# Mutating a minibinder against probable peptidyl-prolyl cis-trans isomerase A

The target was probable peptidyl-prolyl cis-trans isomerase A.

Target sequence: MAHCDFVTNSLIQNATATLHTNRGDIKVALFGNHVPKTVANFVGLAQGTKEYSTQNASGGPSGPFYDGAVFHRVIQGFMIQGGDPTGTGRGGPGYKFADEFHPELQFDKPYLLAMANAGPGTNGSQFFITVGETPHLNRRHTIFGEVTDPDSQKVVDAISTTATDGNDRPTEPVVIDSITIS

Starting binder sequence: MSFEEEMAEVEERFSKLSPEEIENFEKLVRKRGSLLPAVKEDDPEIKAFMAEQRKKVLEIIAKVKKRQAQ

Folding the sequences together gives this model.
Amino acid sequence: MAHCDFVTNSLIQNATATLHTNRGDIKVALFGNHVPKTVANFVGLAQGTKEYSTQNASGGPSGPFYDGAVFHRVIQGFMIQGGDPTGTGRGGPGYKFADEFHPELQFDKPYLLAMANAGPGTNGSQFFITVGETPHLNRRHTIFGEVTDPDSQKVVDAISTTATDGNDRPTEPVVIDSITIS
Amino acid sequence: MSFEEEMAEVEERFSKLSPEEIENFEKLVRKRGSLLPAVKEDDPEIKAFMAEQRKKVLEIIAKVKKRQAQ
Repeated sequence: MAHCDFVTNSLIQNATATLHTNRGDIKVALFGNHVPKTVANFVGLAQGTKEYSTQNASGGPSGPFYDGAVFHRVIQGFMIQGGDPTGTGRGGPGYKFADEFHPELQFDKPYLLAMANAGPGTNGSQFFITVGETPHLNRRHTIFGEVTDPDSQKVVDAISTTATDGNDRPTEPVVIDSITIS
Repeated sequence: MSFEEEMAEVEERFSKLSPEEIENFEKLVRKRGSLLPAVKEDDPEIKAFMAEQRKKVLEIIAKVKKRQAQ
């Protein structure tokens, strides 16, 4: 147990997450050194190694938390938001944890991966990827990764311009089929 | 950092955006209610907090627009 935890933590310091979506793959560099608690939460939920008390996106009580989750809120020129197993915008893993703001990480460029929340210290499972500068979010949302791969950026851009209803929900669902950590 | 120092830093970052980018943000905030990647909550205290954040963003935008018009 303790040995596995050590090896897992070491691997996530330099980890890349690949979100395999029905619109293409999104590769995200995770900031495991700057933001280790948030990265560990994301990786643990993605792999199903983090304990949670709600149903995952496949409807089960255990296993990969995000498999089958959607980007339920998409706003062109701003961000794409997902990671809610219920797809309603209200869901999460049944726990909340503290913000993890690093002074070197600011919303000063597009394609940042950050935690959605409902105010200070309410991080759970929901996350978003920006498509523009969003400085009003500085020190309000934990930044924990970045999409630097140009093909992945094109996928994010394409998702960000998909047709949406009056609640910013894609009319054709954008689904995360699985997440691999490498 | 104090609340006032945080708001000044956010205002400074907004001031570096083009007038067109500022107008686009304002339109989104007004149409969508806020430009916050929020977890939806029915709790009235959480709703009040989110509404307050929206007001703060609009106030910063108004200050930046006024400075850019000078």

All structures and binding effects described here were computed, not measured in a laboratory.

## Round 1: I46F

When I46F was introduced into the starting design, predicted binding improved. In the binder's third helix, isoleucine had only grazed target A118, whereas phenylalanine rested against it. The larger ring probably filled the gap better, and F46 was carried forward.

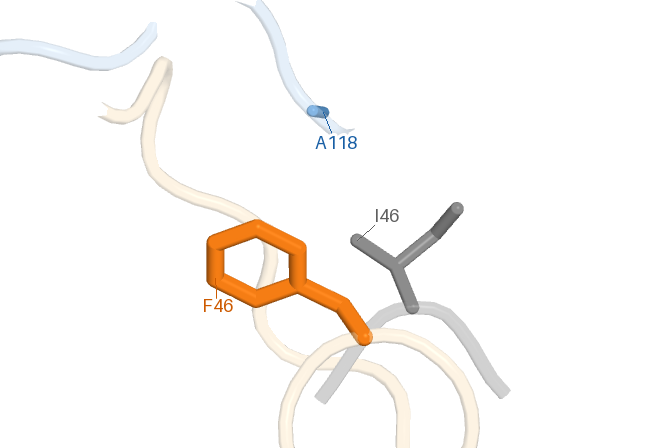
I46F beside target A118, with the old side chain in gray, the new one in orange and the target in blue. Only one of the repeated predictions is pictured each time, with dashes for its possible hydrogen bonds; some don't hold up in repeat predictions, and the text doesn't count them.

## Round 2: R32A

R32A was expected to weaken the complex. From the second helix, arginine had leaned on target D168 and formed a salt bridge with it. Alanine, apparently too short to reach, made no lasting contact, so R32 stayed.

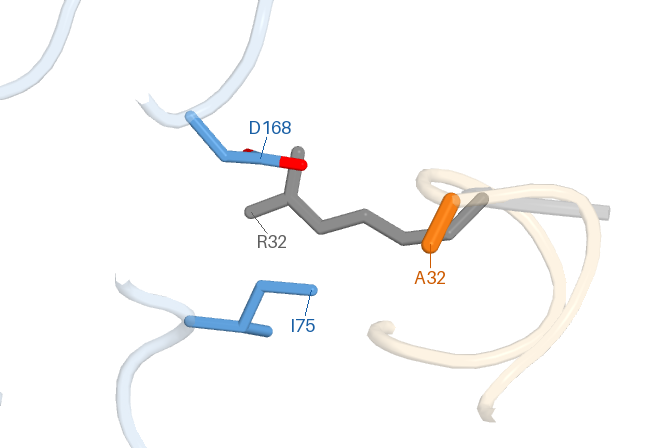
R32A with target I75 and D168.

## Round 3: P37Y

The P37Y variant was predicted to bind far less tightly than the running best. This loop proline had nestled among target F78, M79, F128, L137 and H141, sharing a backbone hydrogen bond with N117. The variant could not be placed reliably, perhaps because tyrosine was too bulky for this largely hydrophobic pocket. P37 was retained.

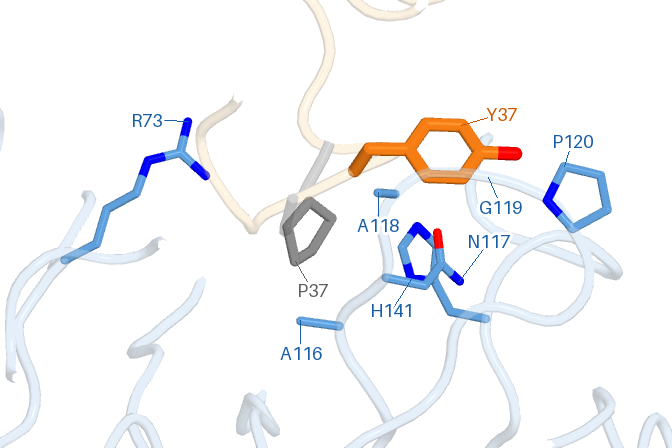
P37Y overlaid on the earlier pose, with target residues including R73, N117 and H141.

## Round 4: M1L

The M1L variant's affinity was estimated to be close to that of the running best. At the binder's N-terminus, either side chain lay against target R139, consistent with an even exchange. M1 remained.

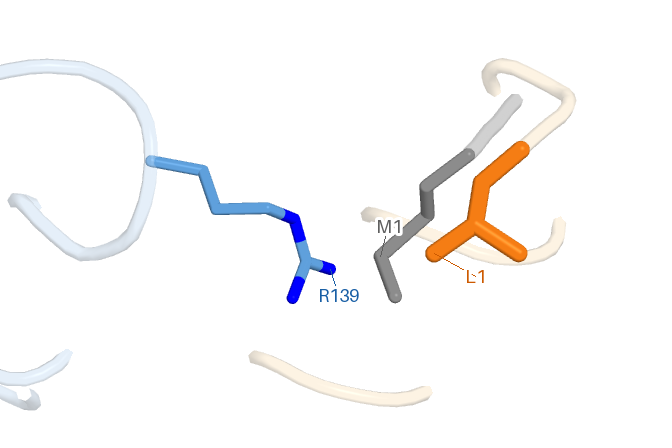
M1L with target R139.

## Round 5: R13L

With R13L in the running best, modelled binding was greatly weakened. In the first helix, arginine had hydrogen-bonded to target Q106, formed a salt bridge with D108 and touched P135. The variant's position on the target was uncertain, but leucine's inability to serve those polar partners was a plausible cause. The mutation was dropped.

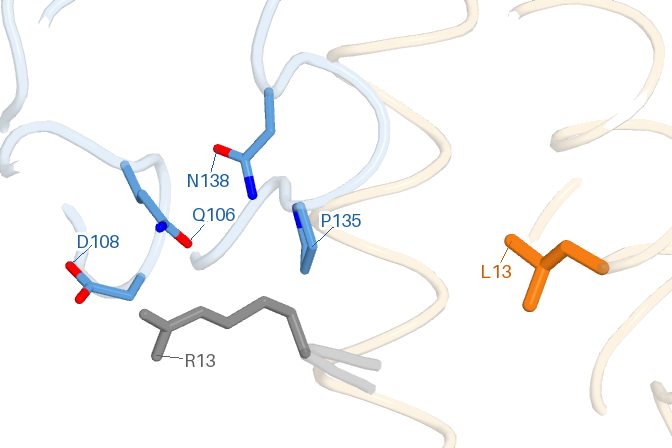
R13L overlaid on the earlier pose, with target Q106, D108, P135 and N138.

## Round 6: L36M

L36M was expected to strengthen the complex. This loop residue kept its backbone hydrogen bond to target R73, while methionine added contacts with target N117, A118 and H141. Its flexible, unbranched chain may have followed the surface more easily than leucine could. M36 joined the running best.

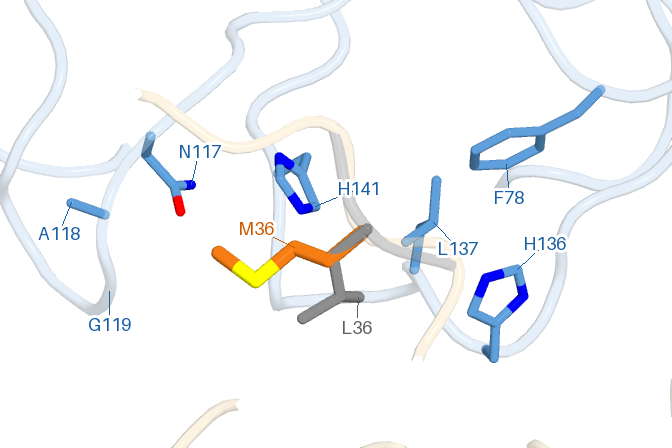
L36M among target residues including N117, A118 and H141.

## Round 7: V10L/V57L

The V10L/V57L variant was computed to bind more tightly than the running best. Both positions, in the first and third helices respectively, touched target H136 before and after, though position 10 lost target P135. Binder R13 gained a hydrogen bond to target Q106, while binder E6 and M36 lost contact with target R139 and A118, respectively. Longer side chains may have enclosed H136 better, but neither mutation was tested alone. Both were kept.

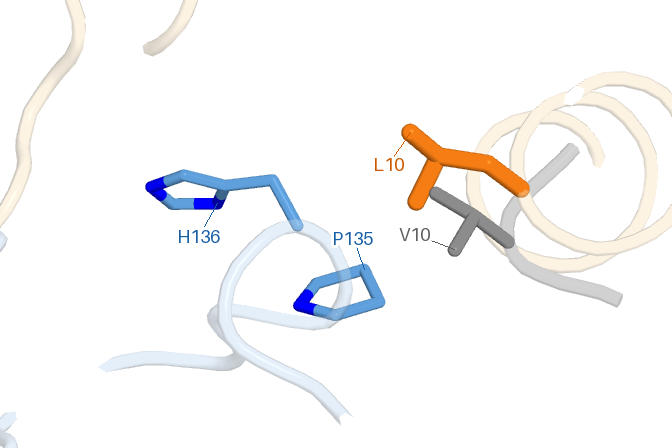
V10L with target P135 and H136.

## Round 8: V39W

Estimated affinity for the V39W variant was similar to that of the running best. Tryptophan preserved the loop valine's contacts with target A116, N117 and Q126 and also reached K96 and G124. However, binder M36 lost its hold on target R73, N117 and H141, possibly cancelling the gain. V39 stayed.

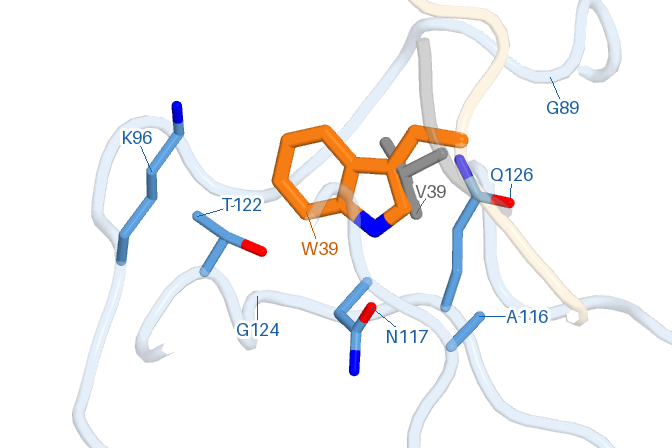
V39W among target residues including K96, A116, N117, G124 and Q126.

## Round 9: P37S

When P37S was introduced, predicted binding fell sharply. Serine kept the backbone hydrogen bond to target N117 and the contact with F128, but gave up F78, M79 and L137. A small polar side chain probably left the hydrophobic pocket underfilled, so proline was kept.

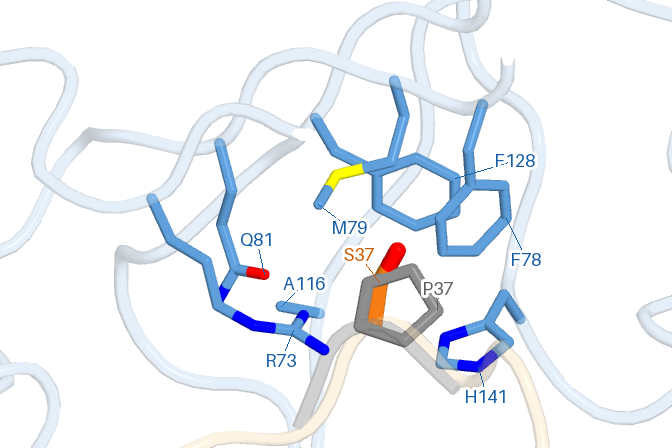
P37S among target residues including F78, M79 and F128.

## Round 10: L17W

L17W was expected to make the complex stronger. In the loop after the first helix, leucine had simply rested on target E133. Tryptophan added a hydrogen bond to it and a contact with target P135. The indole's broad face and NH donor likely suited this partly polar patch, and W17 was adopted.

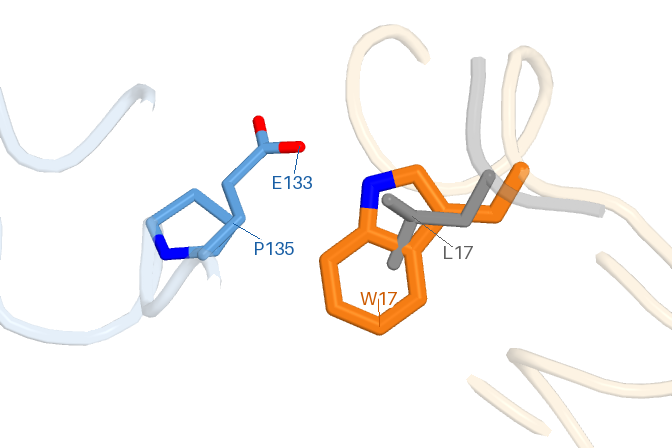
L17W with target E133 and P135.

## Round 11: R13K/E41T/Q53L

The R13K/E41T/Q53L variant was modelled as binding more tightly than the running best. Lysine kept arginine's hydrogen bond to target Q106 but lost P135. Loop residue T41 touched target A118, as glutamate had. In the third helix, Q53 had brushed target R140, whereas leucine found no steady partner.

Elsewhere, binder F49 gained contact with target R140, binder M1 left target R139, and binder W17 lost its hydrogen bond to target E133. These shifts did not clearly explain the improvement or single out one mutation. All three were carried forward.

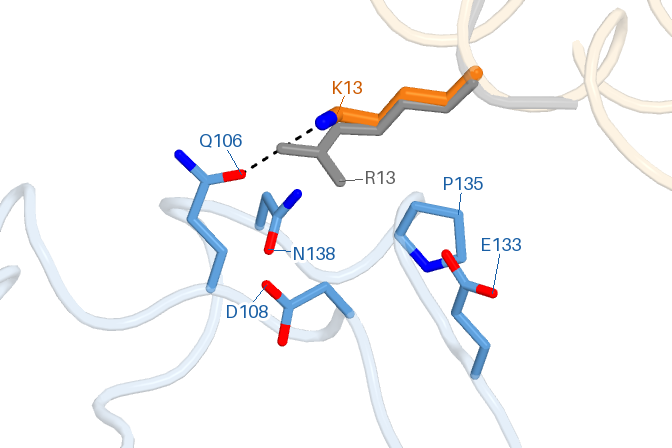
R13K with target Q106, D108, E133, P135 and N138.

## Round 12: F14Q

The F14Q variant's estimated affinity roughly matched that of the running best. This first-helix position lost its contact with target P135. Meanwhile, binder F3 met target R140 and binder E6 formed a salt bridge with target R139, perhaps compensating. F14 remained.

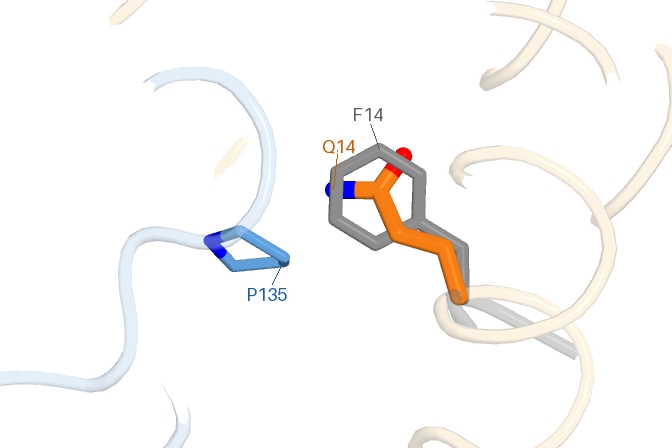
F14Q with target P135.

## Round 13: K40P

Introducing K40P left predicted binding essentially unchanged. Proline still lay against target G89 and R90 but, having no backbone NH, lost the loop's hydrogen bond to G89. Binder V39 and D42 also lost their interactions with target R90. The contacts did not explain why this cost so little. K40 stayed.

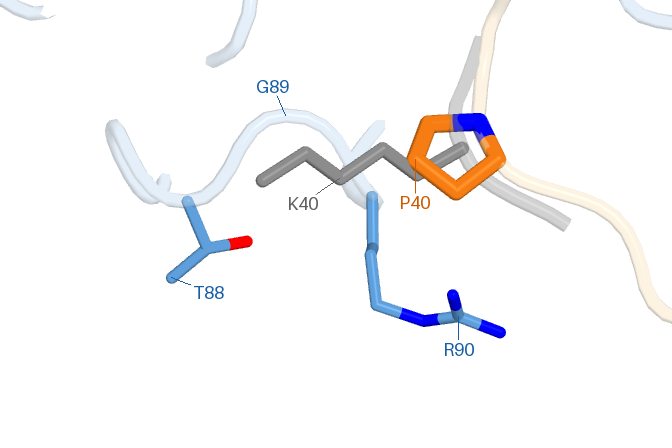
K40P with target T88, G89 and R90.

## Round 14: L10T

L10T was expected to leave the complex about as stable as before. Threonine kept leucine's contact with target H136 but lost P135, which binder K13 picked up. Neighbors could apparently cover for a smaller side chain here. L10 was retained.

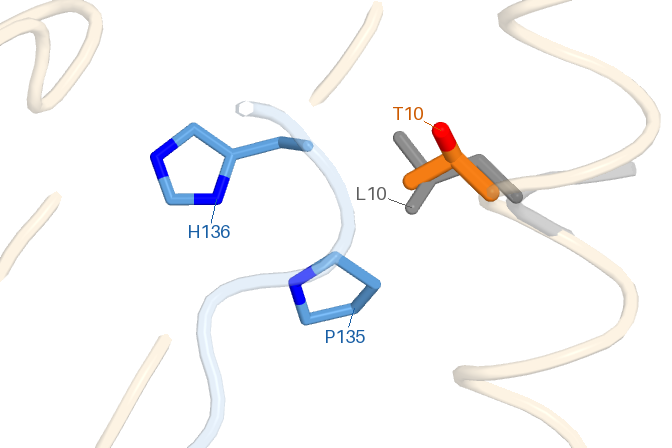
L10T with target P135 and H136.

## Round 15: R32W

The R32W variant was predicted to bind about as tightly as the running best. Like arginine, tryptophan lay against target I75 and D168, with a hydrogen bond replacing the salt bridge to D168. Taken with R32A, this suggested that reach and a polar contact mattered more than charge. R32 stayed.

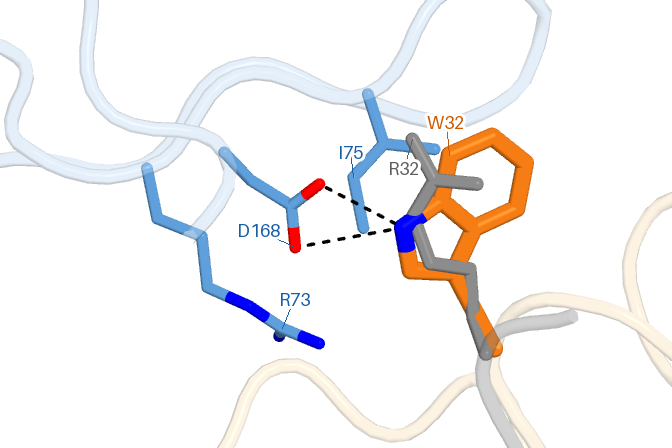
R32W with target R73, I75 and D168.

## The best design

The best design came from round 11 and carried V10L/R13K/L17W/L36M/E41T/I46F/Q53L/V57L. It had a confidently modelled interface and was predicted to bind far better than the start.

Final binder sequence: MSFEEEMAELEEKFSKWSPEEIENFEKLVRKRGSLMPAVKTDDPEFKAFMAELRKKLLEIIAKVKKRQAQ

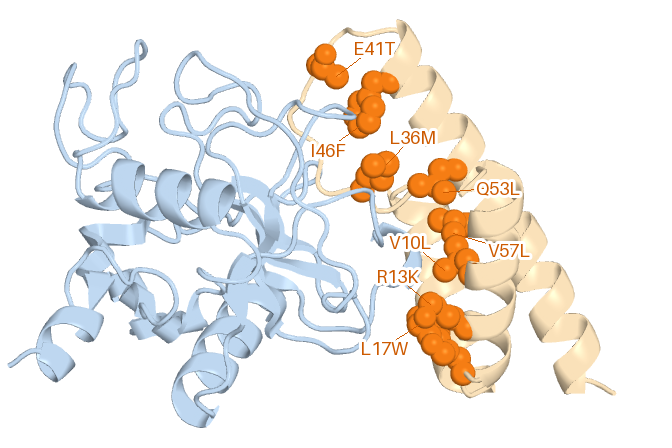
The final complex, with the target in pale blue, the binder in pale orange and the mutated side chains as orange spheres.

## What this target wants from a binder

The predictions favored a loop, binder residues 35–40, that hydrogen-bonded to the target through its backbone and seated P37 in the hydrophobic pocket, with flexible methionine at 36. Around it, they favored a long, positively charged donor at 13 for target Q106, and a large donor at 32 for target D168. Aromatic rings suited position 17, against target E133 and P135, and position 46, against target A118. Leucines at 10 and 57, flanking target H136, helped as a pair.

The predictions argued against tyrosine or serine at 37, leucine at 13 and alanine at 32. Binder positions 1, 14, 39 and 40 tolerated the mutations tried but gained nothing from them.